# Interface edits in a nanobody against a bacterial DUF433 domain-containing protein

Target, a DUF433 domain-containing protein (possibly a single domain of it): MKPKEIDYLHITVDKNICGGRPIIKGTRTSVANIAGYYLMGLTPEEIQRELPHLNLSQVFDALAFYLDHRETIDREIEQDREEVVSIEFPAGKY

Starting nanobody: QVQLVETGGGLVQPGGSLRLSCTASGFDFNYGTMNWVRQAPGKGLEWLSSITLRSGGTTYADSVKGRFTISRDNAKNTLYLQMNSLQPDDTAVYFCARSEGPFLPSGMGYWGQGTQVTVSS

The two are predicted to dock like this:
Amino acid sequence: MKPKEIDYLHITVDKNICGGRPIIKGTRTSVANIAGYYLMGLTPEEIQRELPHLNLSQVFDALAFYLDHRETIDREIEQDREEVVSIEFPAGKY
Amino acid sequence: QVQLVETGGGLVQPGGSLRLSCTASGFDFNYGTMNWVRQAPGKGLEWLSSITLRSGGTTYADSVKGRFTISRDNAKNTLYLQMNSLQPDDTAVYFCARSEGPFLPSGMGYWGQGTQVTVSS
């Protein structure tokens, strides 16, 4: 009899959200975003305060996922740092 | 509506200093990430620095580390960039931006109109 596997309660993928990157279930917040804050030196509690739509268990779940999948998530973070992002101006163009 | 207005640009000699300000309205300036980005003539956008508004965590691009300092005053809804040891290749339009992630490229953002900084003899 195999042991029951218990995965990440709060982590999912959705191909229509963040290009299918791992996200917090029910949000558009990616694990890479949370891991990026962690690499800046923020504690899990500080991260939650910057992302008030999340609770602390969701933050910890994302960090655990990150630590278990470093290669993939680090690649996503590096892509974000190198990529030019489309920018929306709330008012009209120049 | 979200508005970001940069001020403090101008003409400065090489080796000089400037402090840029970005006044924000239309969102809660007590959490999330603010950024400085620049665009030199004929070049793409270059991310410079980020700060988390609640905790004050900062990061810098290697090109400006040690010369530029990002800060904020949440009571004034204002983001700052202190720029020291300016050189001609720092000439650019400087933008402040709000992002949902820790670094600007990771999400959609709101941008100001920019302020021109020119470093020239």
């Amino acid at each position: 009899m195999k042991p029951k596997e218990i995965d990440y309660l709060h982590i999912t993928v959705d191909k229509n959200i963040c290009g299918g990157r791992p996200i917090i279930k029910g949000t558009r917040t990616s694990v890479a975003n949370i891991a990026g804050y962690y690499l800046m030196g923020l504690t899990p509690e500080e991260i939650q305060r910057e992302l008030p739509h999340l609770n602390l268990s969701q933050v910890f779940d994302a960090l655990a996922f990150y630590l278990d999948h470093r290669e993939t998530i680090d690649r996503e973070i590096e892509q974000d740092r190198e990529e030019v992002v489309s920018i929306e101006f709330p008012a009209g163009k120049y | 509506q979200v508005q970001l207005v940069e001020t403090g640009g101008g003409l400065v000699q090489p080796g000089g200093s400037l402090r840029l300000s970005c006044t924000a309205s239309g969102f809660d300036f007590n959490y999330g990430t603010m950024n400085w980005v620049r665009q030199a003539p004929g070049k793409g956008l270059e991310w410079l620095s980020s700060i988390t508004l609640r905790s004050g965590g900062t990061t810098y691009a290697d090109s400006v580390k040690g010369r530029f300092t990002i800060s904020r005053d949440n009571a004034k809804n204002t983001l700052y960039l202190q720029m020291n040891s300016l050189q001609p290749d720092d000439t650019a339009v400087y933008f402040c931006a709000r992002s949902e992630g820790p670094f600007l490229p990771s999400g959609m953002g709101y941008w100001g109109q920019g302020t021109q900084v020119t470093v020239s003899s």

The target site combines a largely hydrophobic patch (Y37, M40, L42), a neighbouring charged pair (R49, E50) and a mostly charged stretch from I77 to V85. Structures here are computed, and every statement about binding rests on a prediction for the interface, not a measurement.

Each mutant is built on and compared with the reference, the best design so far. Edited residues always belong to the binder, and numbering is sequential along each chain rather than following an antibody scheme.

## 1. L53→H

L53 in CDR2 only grazes target E50. With histidine, predicted affinity falls. No reliable pose emerges, so contacts cannot explain the loss.

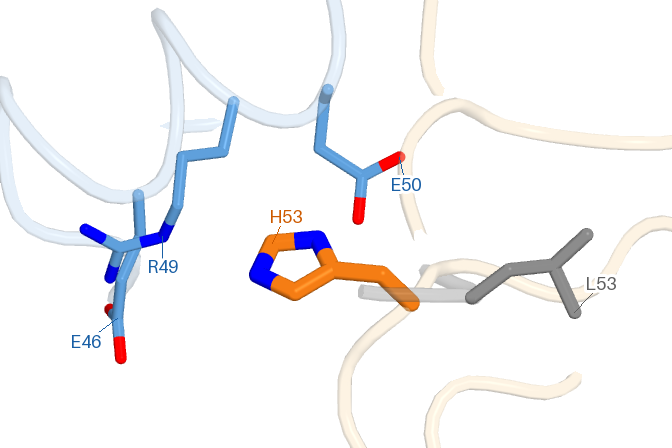
L53→H is shown with the old side chain in gray, the new one in orange and target E46, R49 and E50 in blue. The close-ups each come from a single predicted structure, whose polar contacts are dashed; the discussion ignores those that don't recur across predictions.

## 2. T59→Q + F103→Q

T59 in CDR2 rests on target M40, and F103 in CDR3 on target I77 and R81. The pair is predicted to be harmful. The binder cannot be placed with confidence; polar amides may suit these packing sites poorly, but neither edit is isolated.

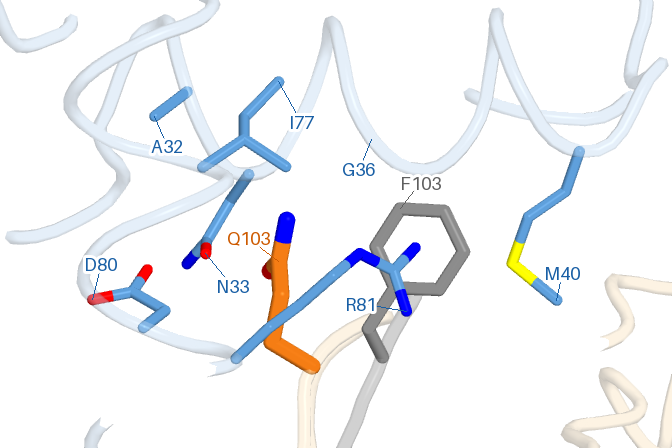
F103→Q is shown with target G36, I77, D80 and R81.

## 3. G57→A

G57 in CDR2 lies at the fringe of target M40 and L42. Predicted affinity rises, and this mutant becomes the reference. Alanine makes the same marginal contacts, so the gain may instead come from restricting the loop's flexibility.

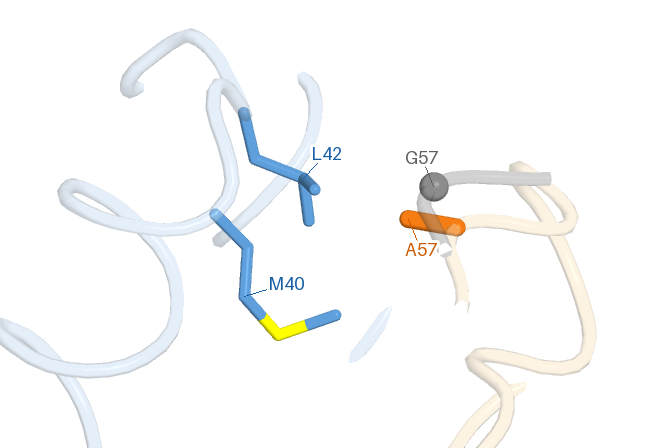
G57→A is shown beside target M40 and L42.

## 4. T52→V + L53→V

T52 in CDR2 sits against target Y37, M40, L42 and E50, while L53 brushes that glutamate. Together the edits lower predicted affinity. V52 keeps the packing, but V53 has no stable contact, and binder R54 and S55 lose backbone hydrogen bonds to target E50. The loop's fit around the glutamate is probably disturbed.

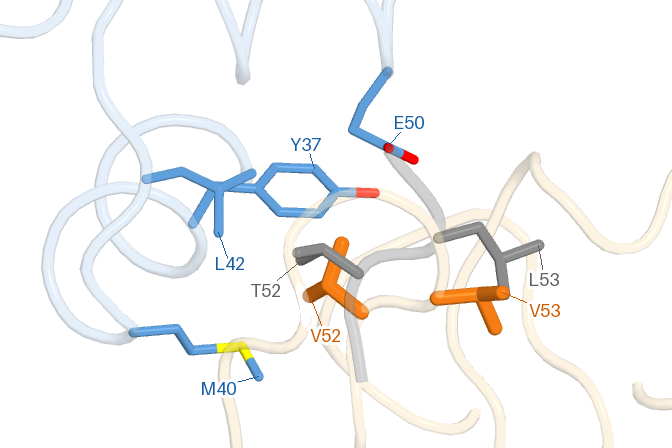
T52→V + L53→V is shown with target Y37, M40, L42 and E50.

## 5. E100→D + G109→L

In CDR3, E100 has a backbone hydrogen bond to target Y37, and G109 makes no lasting target contact. The combination is predicted to be helpful, and both edits are carried forward.

In a shifted pose, D100 hydrogen-bonds to target T29 and packs against L51, while L109 still has no regular partner. Binder G101 gains a backbone hydrogen bond to target Y37, and binder W47 and F103 meet target R81 and G36, respectively, although some other packing is lost. The gain may reflect this reseating and cannot be assigned to either edit.

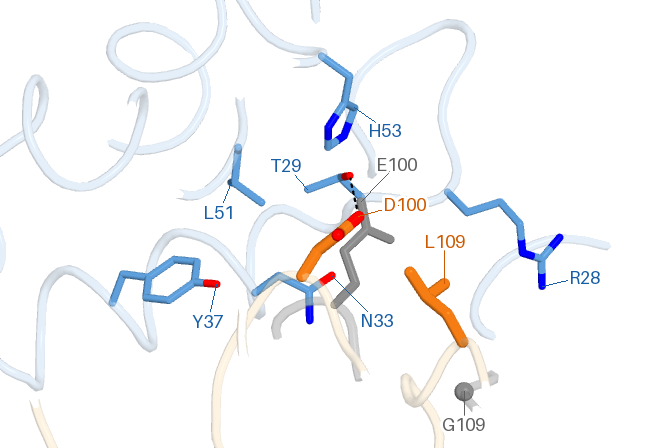
E100→D + G109→L is shown with target T29, N33, Y37 and L51.

## 6. T52→V

T52 now contacts target Y37, M40 and E50. Valine alone reduces predicted affinity. It preserves those contacts, but hydrogen bonds from binder S55 to target E50 and binder G101 to target Y37 disappear. Because valine swaps a hydroxyl for a methyl, the hydroxyl probably helps organize the nearby polar network.

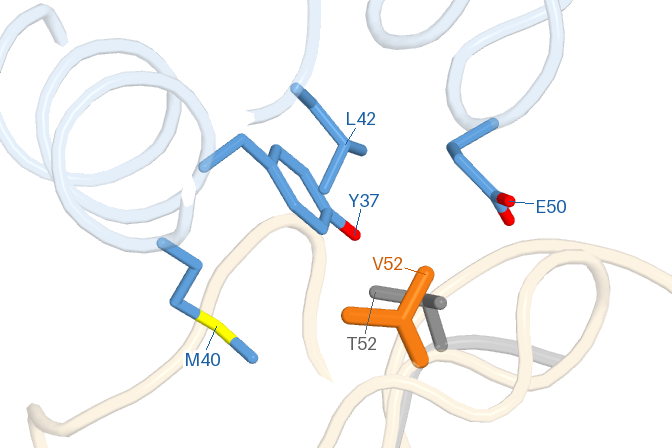
T52→V is shown among target Y37, M40, L42 and E50.

## 7. T52→V + F103→G

T52 lies against target Y37, M40 and E50, and F103 against target G36, I77 and R81. Predicted affinity drops. V52 packs as before, G103 only skims target D80 and R81, and the hydrogen bonds lost in mutant 6 vanish again. Valine could account for the decline, leaving the effect of glycine unresolved.

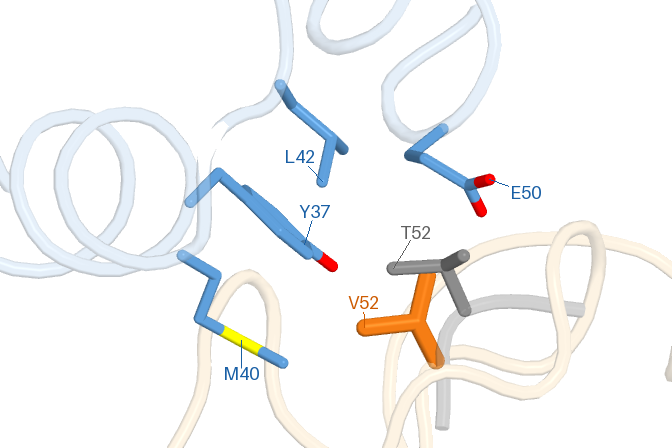
The T52→V edit of this pair is shown with target Y37, M40, L42 and E50.

## 8. T52→W + D100→V

T52 packs among target Y37, M40 and E50, while D100 bonds to target T29 and touches L51. This mutant is predicted to be very harmful. It yields no dependable pose. Tryptophan may be too bulky, and valine cannot make aspartate's side-chain hydrogen bonds.

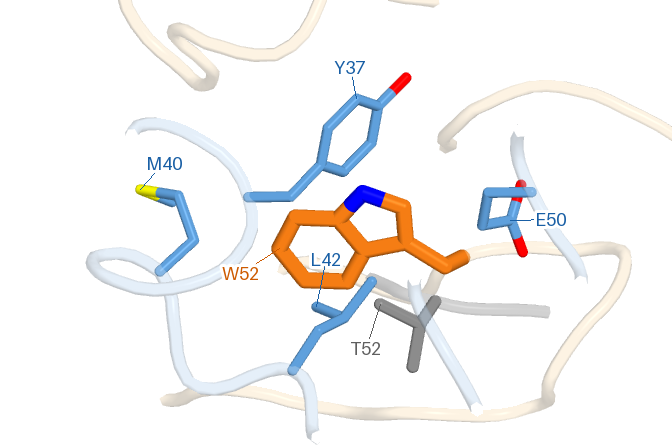
T52→W is shown with target Y37, M40, L42 and E50.

## 9. L53→T

L53 has only glancing contact with target E50. Threonine is predicted to be harmful. Its own contact is equally faint, but binder Y31 leaves target E50, and the bond from binder G101 to target Y37 is lost. As in mutants 1 and 4, replacing leucine may remove support for the binder's loops.

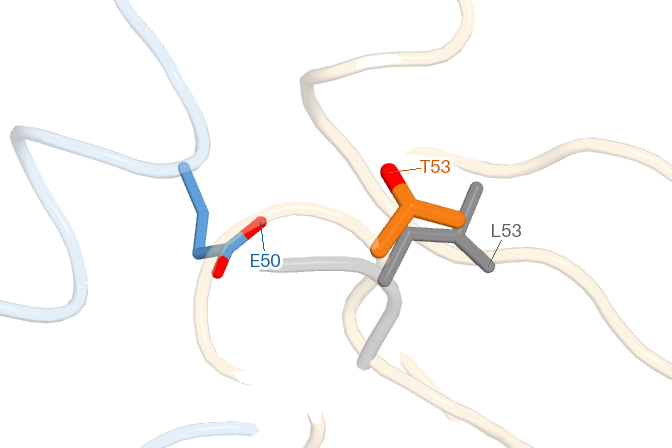
L53→T is shown near target E50.

## 10. G32→R + T33→W

In CDR1, G32 bonds backbone to backbone with target E50, and T33 both hydrogen-bonds to and packs against target Y37. Predicted affinity falls sharply. The pose is uncertain, plausibly because such a close approach leaves no room for large side chains.

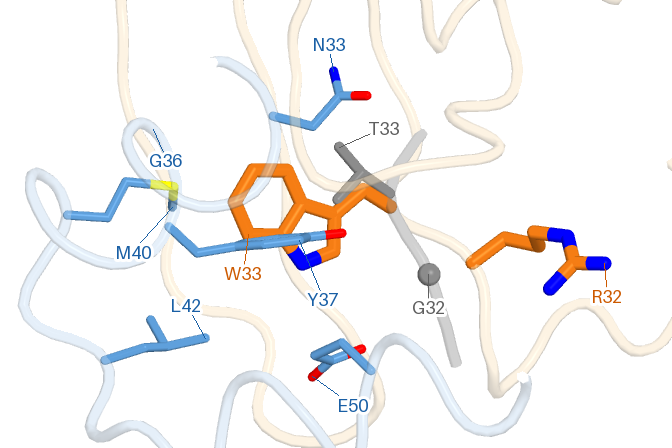
G32→R + T33→W is laid onto the earlier design's pose, with target N33, Y37, M40 and E50.

## 11. T33→V + F103→I

T33 hydrogen-bonds to target Y37, and F103 covers target G36, I77 and R81. A large fall in predicted affinity follows. V33 touches the tyrosine without bonding to it, and I103 meets target G36, I77 and D80. The pose moves, costing binder Y31 its packing and G32 its backbone pairing with target E50. The missing hydroxyl may loosen CDR1, although I103 could contribute.

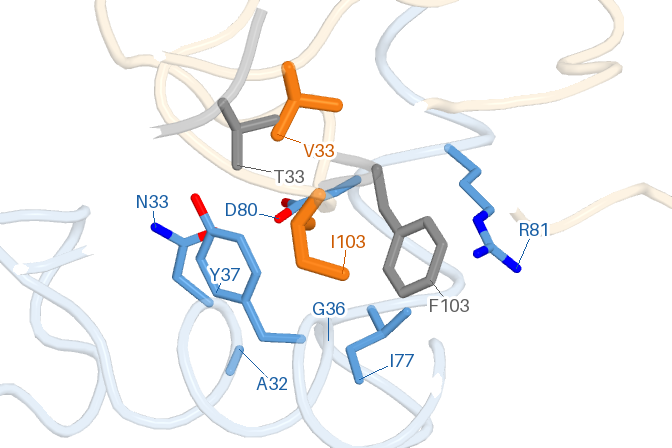
T33→V + F103→I is shown with target G36, Y37, I77, D80 and R81.

## 12. T59→I + D100→E

T59 touches target M40, and D100 engages target T29 and L51. The edits are predicted to be harmless but bring no clear gain, so the reference stands. Both new residues keep these partners, and E100 adds a backbone hydrogen bond to target N33. Either acid seems acceptable, which cautions against crediting aspartate for mutant 5.

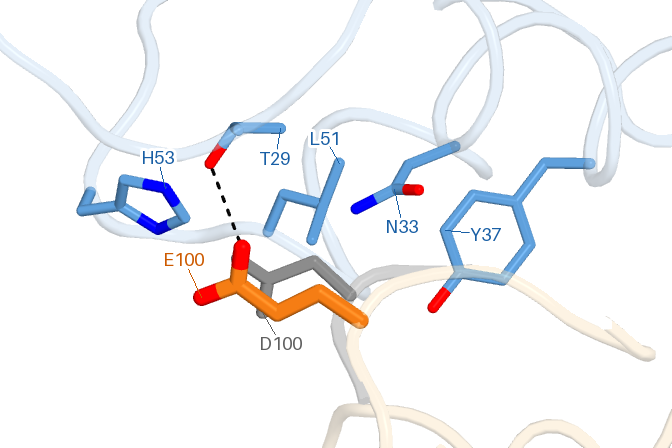
D100→E is shown with target T29, N33, Y37 and L51.

## 13. G32→L + R54→S

G32 and CDR2 residue R54 both make backbone hydrogen bonds to target E50, and R54 also lies against the like-charged target R49. Predicted affinity drops steeply. No trustworthy pose remains. Any relief of repulsion appears outweighed, perhaps by crowding at binder position 32, as suggested for mutant 10.

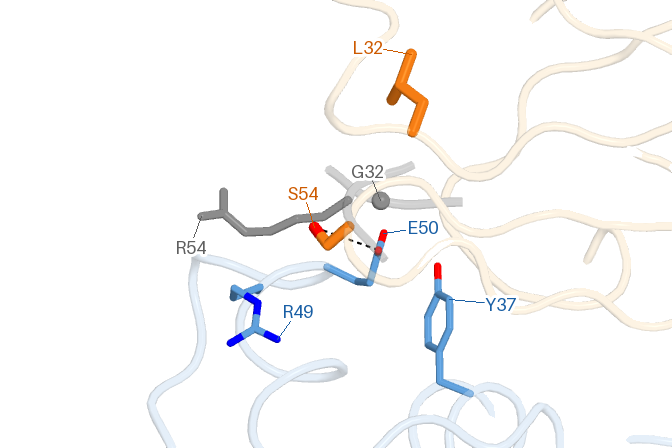
G32→L + R54→S is shown with target Y37, R49 and E50.

## 14. T52→V + S106→K

T52 rests on target Y37, M40 and E50, while S106 in CDR3 hydrogen-bonds to target R21 and D80. The pair is predicted to be strongly harmful. V52 retains its packing, and K106 trades serine's bonds for a salt bridge to target E83. CDR1 loses hydrogen bonds to target E50 and Y37. The fall exceeds that for valine alone, suggesting that a small polar residue fits position 106 better.

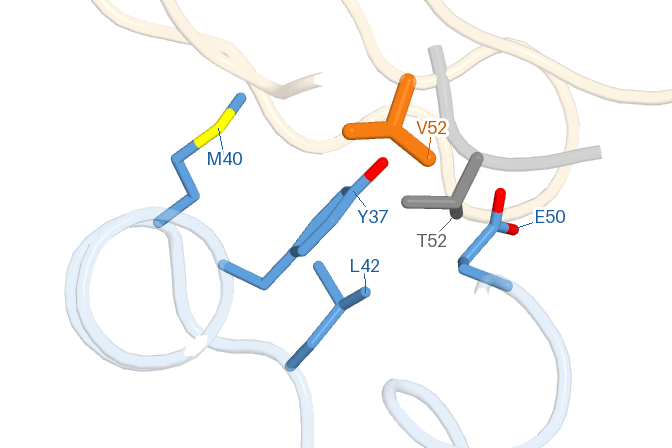
T52→V is shown in this mutant beside target Y37, M40, L42 and E50.

## 15. R54→K + G101→Y

R54 contacts target R49 and E50, and G101 in CDR3 has a backbone hydrogen bond to target Y37. Predicted affinity is far lower. K54 still bonds to target E50, and Y101 packs against target N33 and Y37. However, the pose shifts, breaking contacts that include the bond from binder D100 to target T29. The added ring may displace the binder, though the edits are not tested separately.

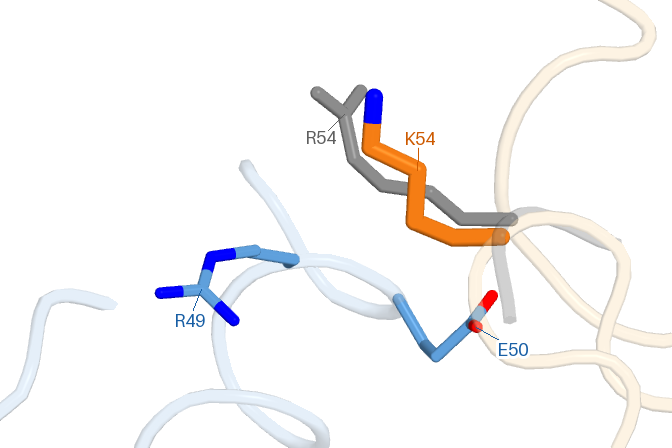
R54→K is shown with target R49 and E50.

## 16. F103→G + P105→I

In CDR3, F103 lies on target G36, I77 and R81, and P105 on target D80. Predicted affinity rises, and both edits join the reference.

G103 makes a backbone hydrogen bond to target R81. I105 pairs its backbone with that of target D80 and packs against R81 and E82, while binder G101 loses its bond to target Y37. Unlike proline, isoleucine has a backbone NH to donate, and glycine may let the loop settle closer. The benefit may depend on both.

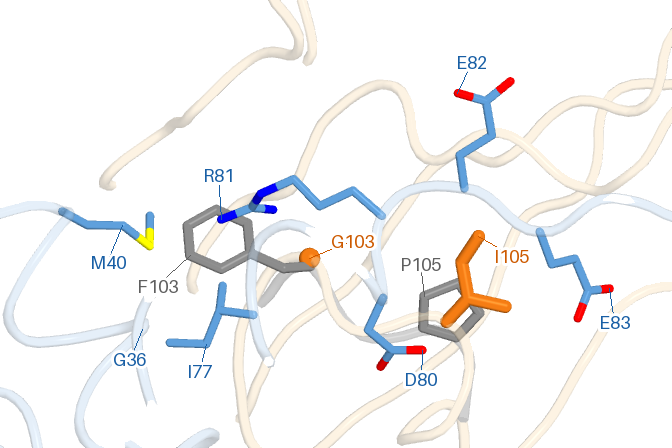
F103→G + P105→I is shown with target I77, D80, R81 and E82.

## The resulting design and what the target favors

Mutant 16 is the best design overall, carrying G57→A + E100→D + F103→G + P105→I + G109→L. Its interface is confidently modelled, and its predicted affinity is far above that of the start.

Final nanobody: QVQLVETGGGLVQPGGSLRLSCTASGFDFNYGTMNWVRQAPGKGLEWLSSITLRSGATTYADSVKGRFTISRDNAKNTLYLQMNSLQPDDTAVYFCARSDGPGLISGMLYWGQGTQVTVSS

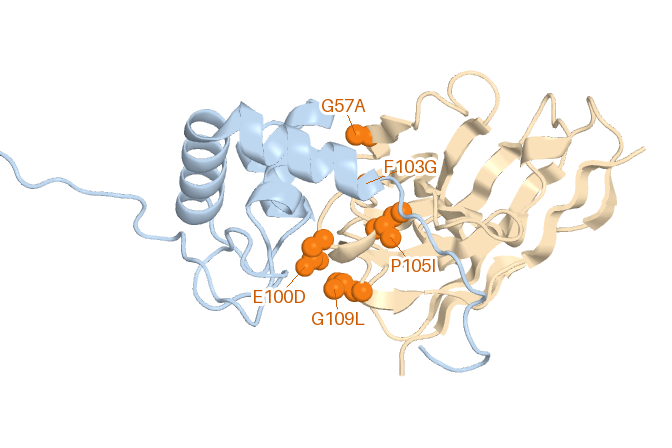
The final complex is shown with the target in pale blue, the binder in pale orange and side chains that differ from the start as orange spheres.

Around target Y37, M40 and E50, the predictions favor small, hydrogen-bonding binder residues: glycine at 32, threonine at 33 and 52, and serine at 55. Binder Y31, T59 and P102 add packing, while L53 and A57 are preferred despite little direct contact. Either acidic residue appears to suit position 100.

Along target I77 to E82, they favor a CDR3 that bonds through its backbone, with G103 and I105 together, hydrophobic L104 for packing and a small polar S106. Binder framework residues L45 and W47 extend the backbone pairing to target E83 and R81.

The predictions disfavor removing the hydroxyl at binder position 52 or making 53 polar. Paired edits also argue, less directly, against bulk at 32, 33, 52 and 101, valine at 33 or 100, and lysine at 106. In these models, a new ring contact or salt bridge does not make up for disrupting the surrounding hydrogen bonds.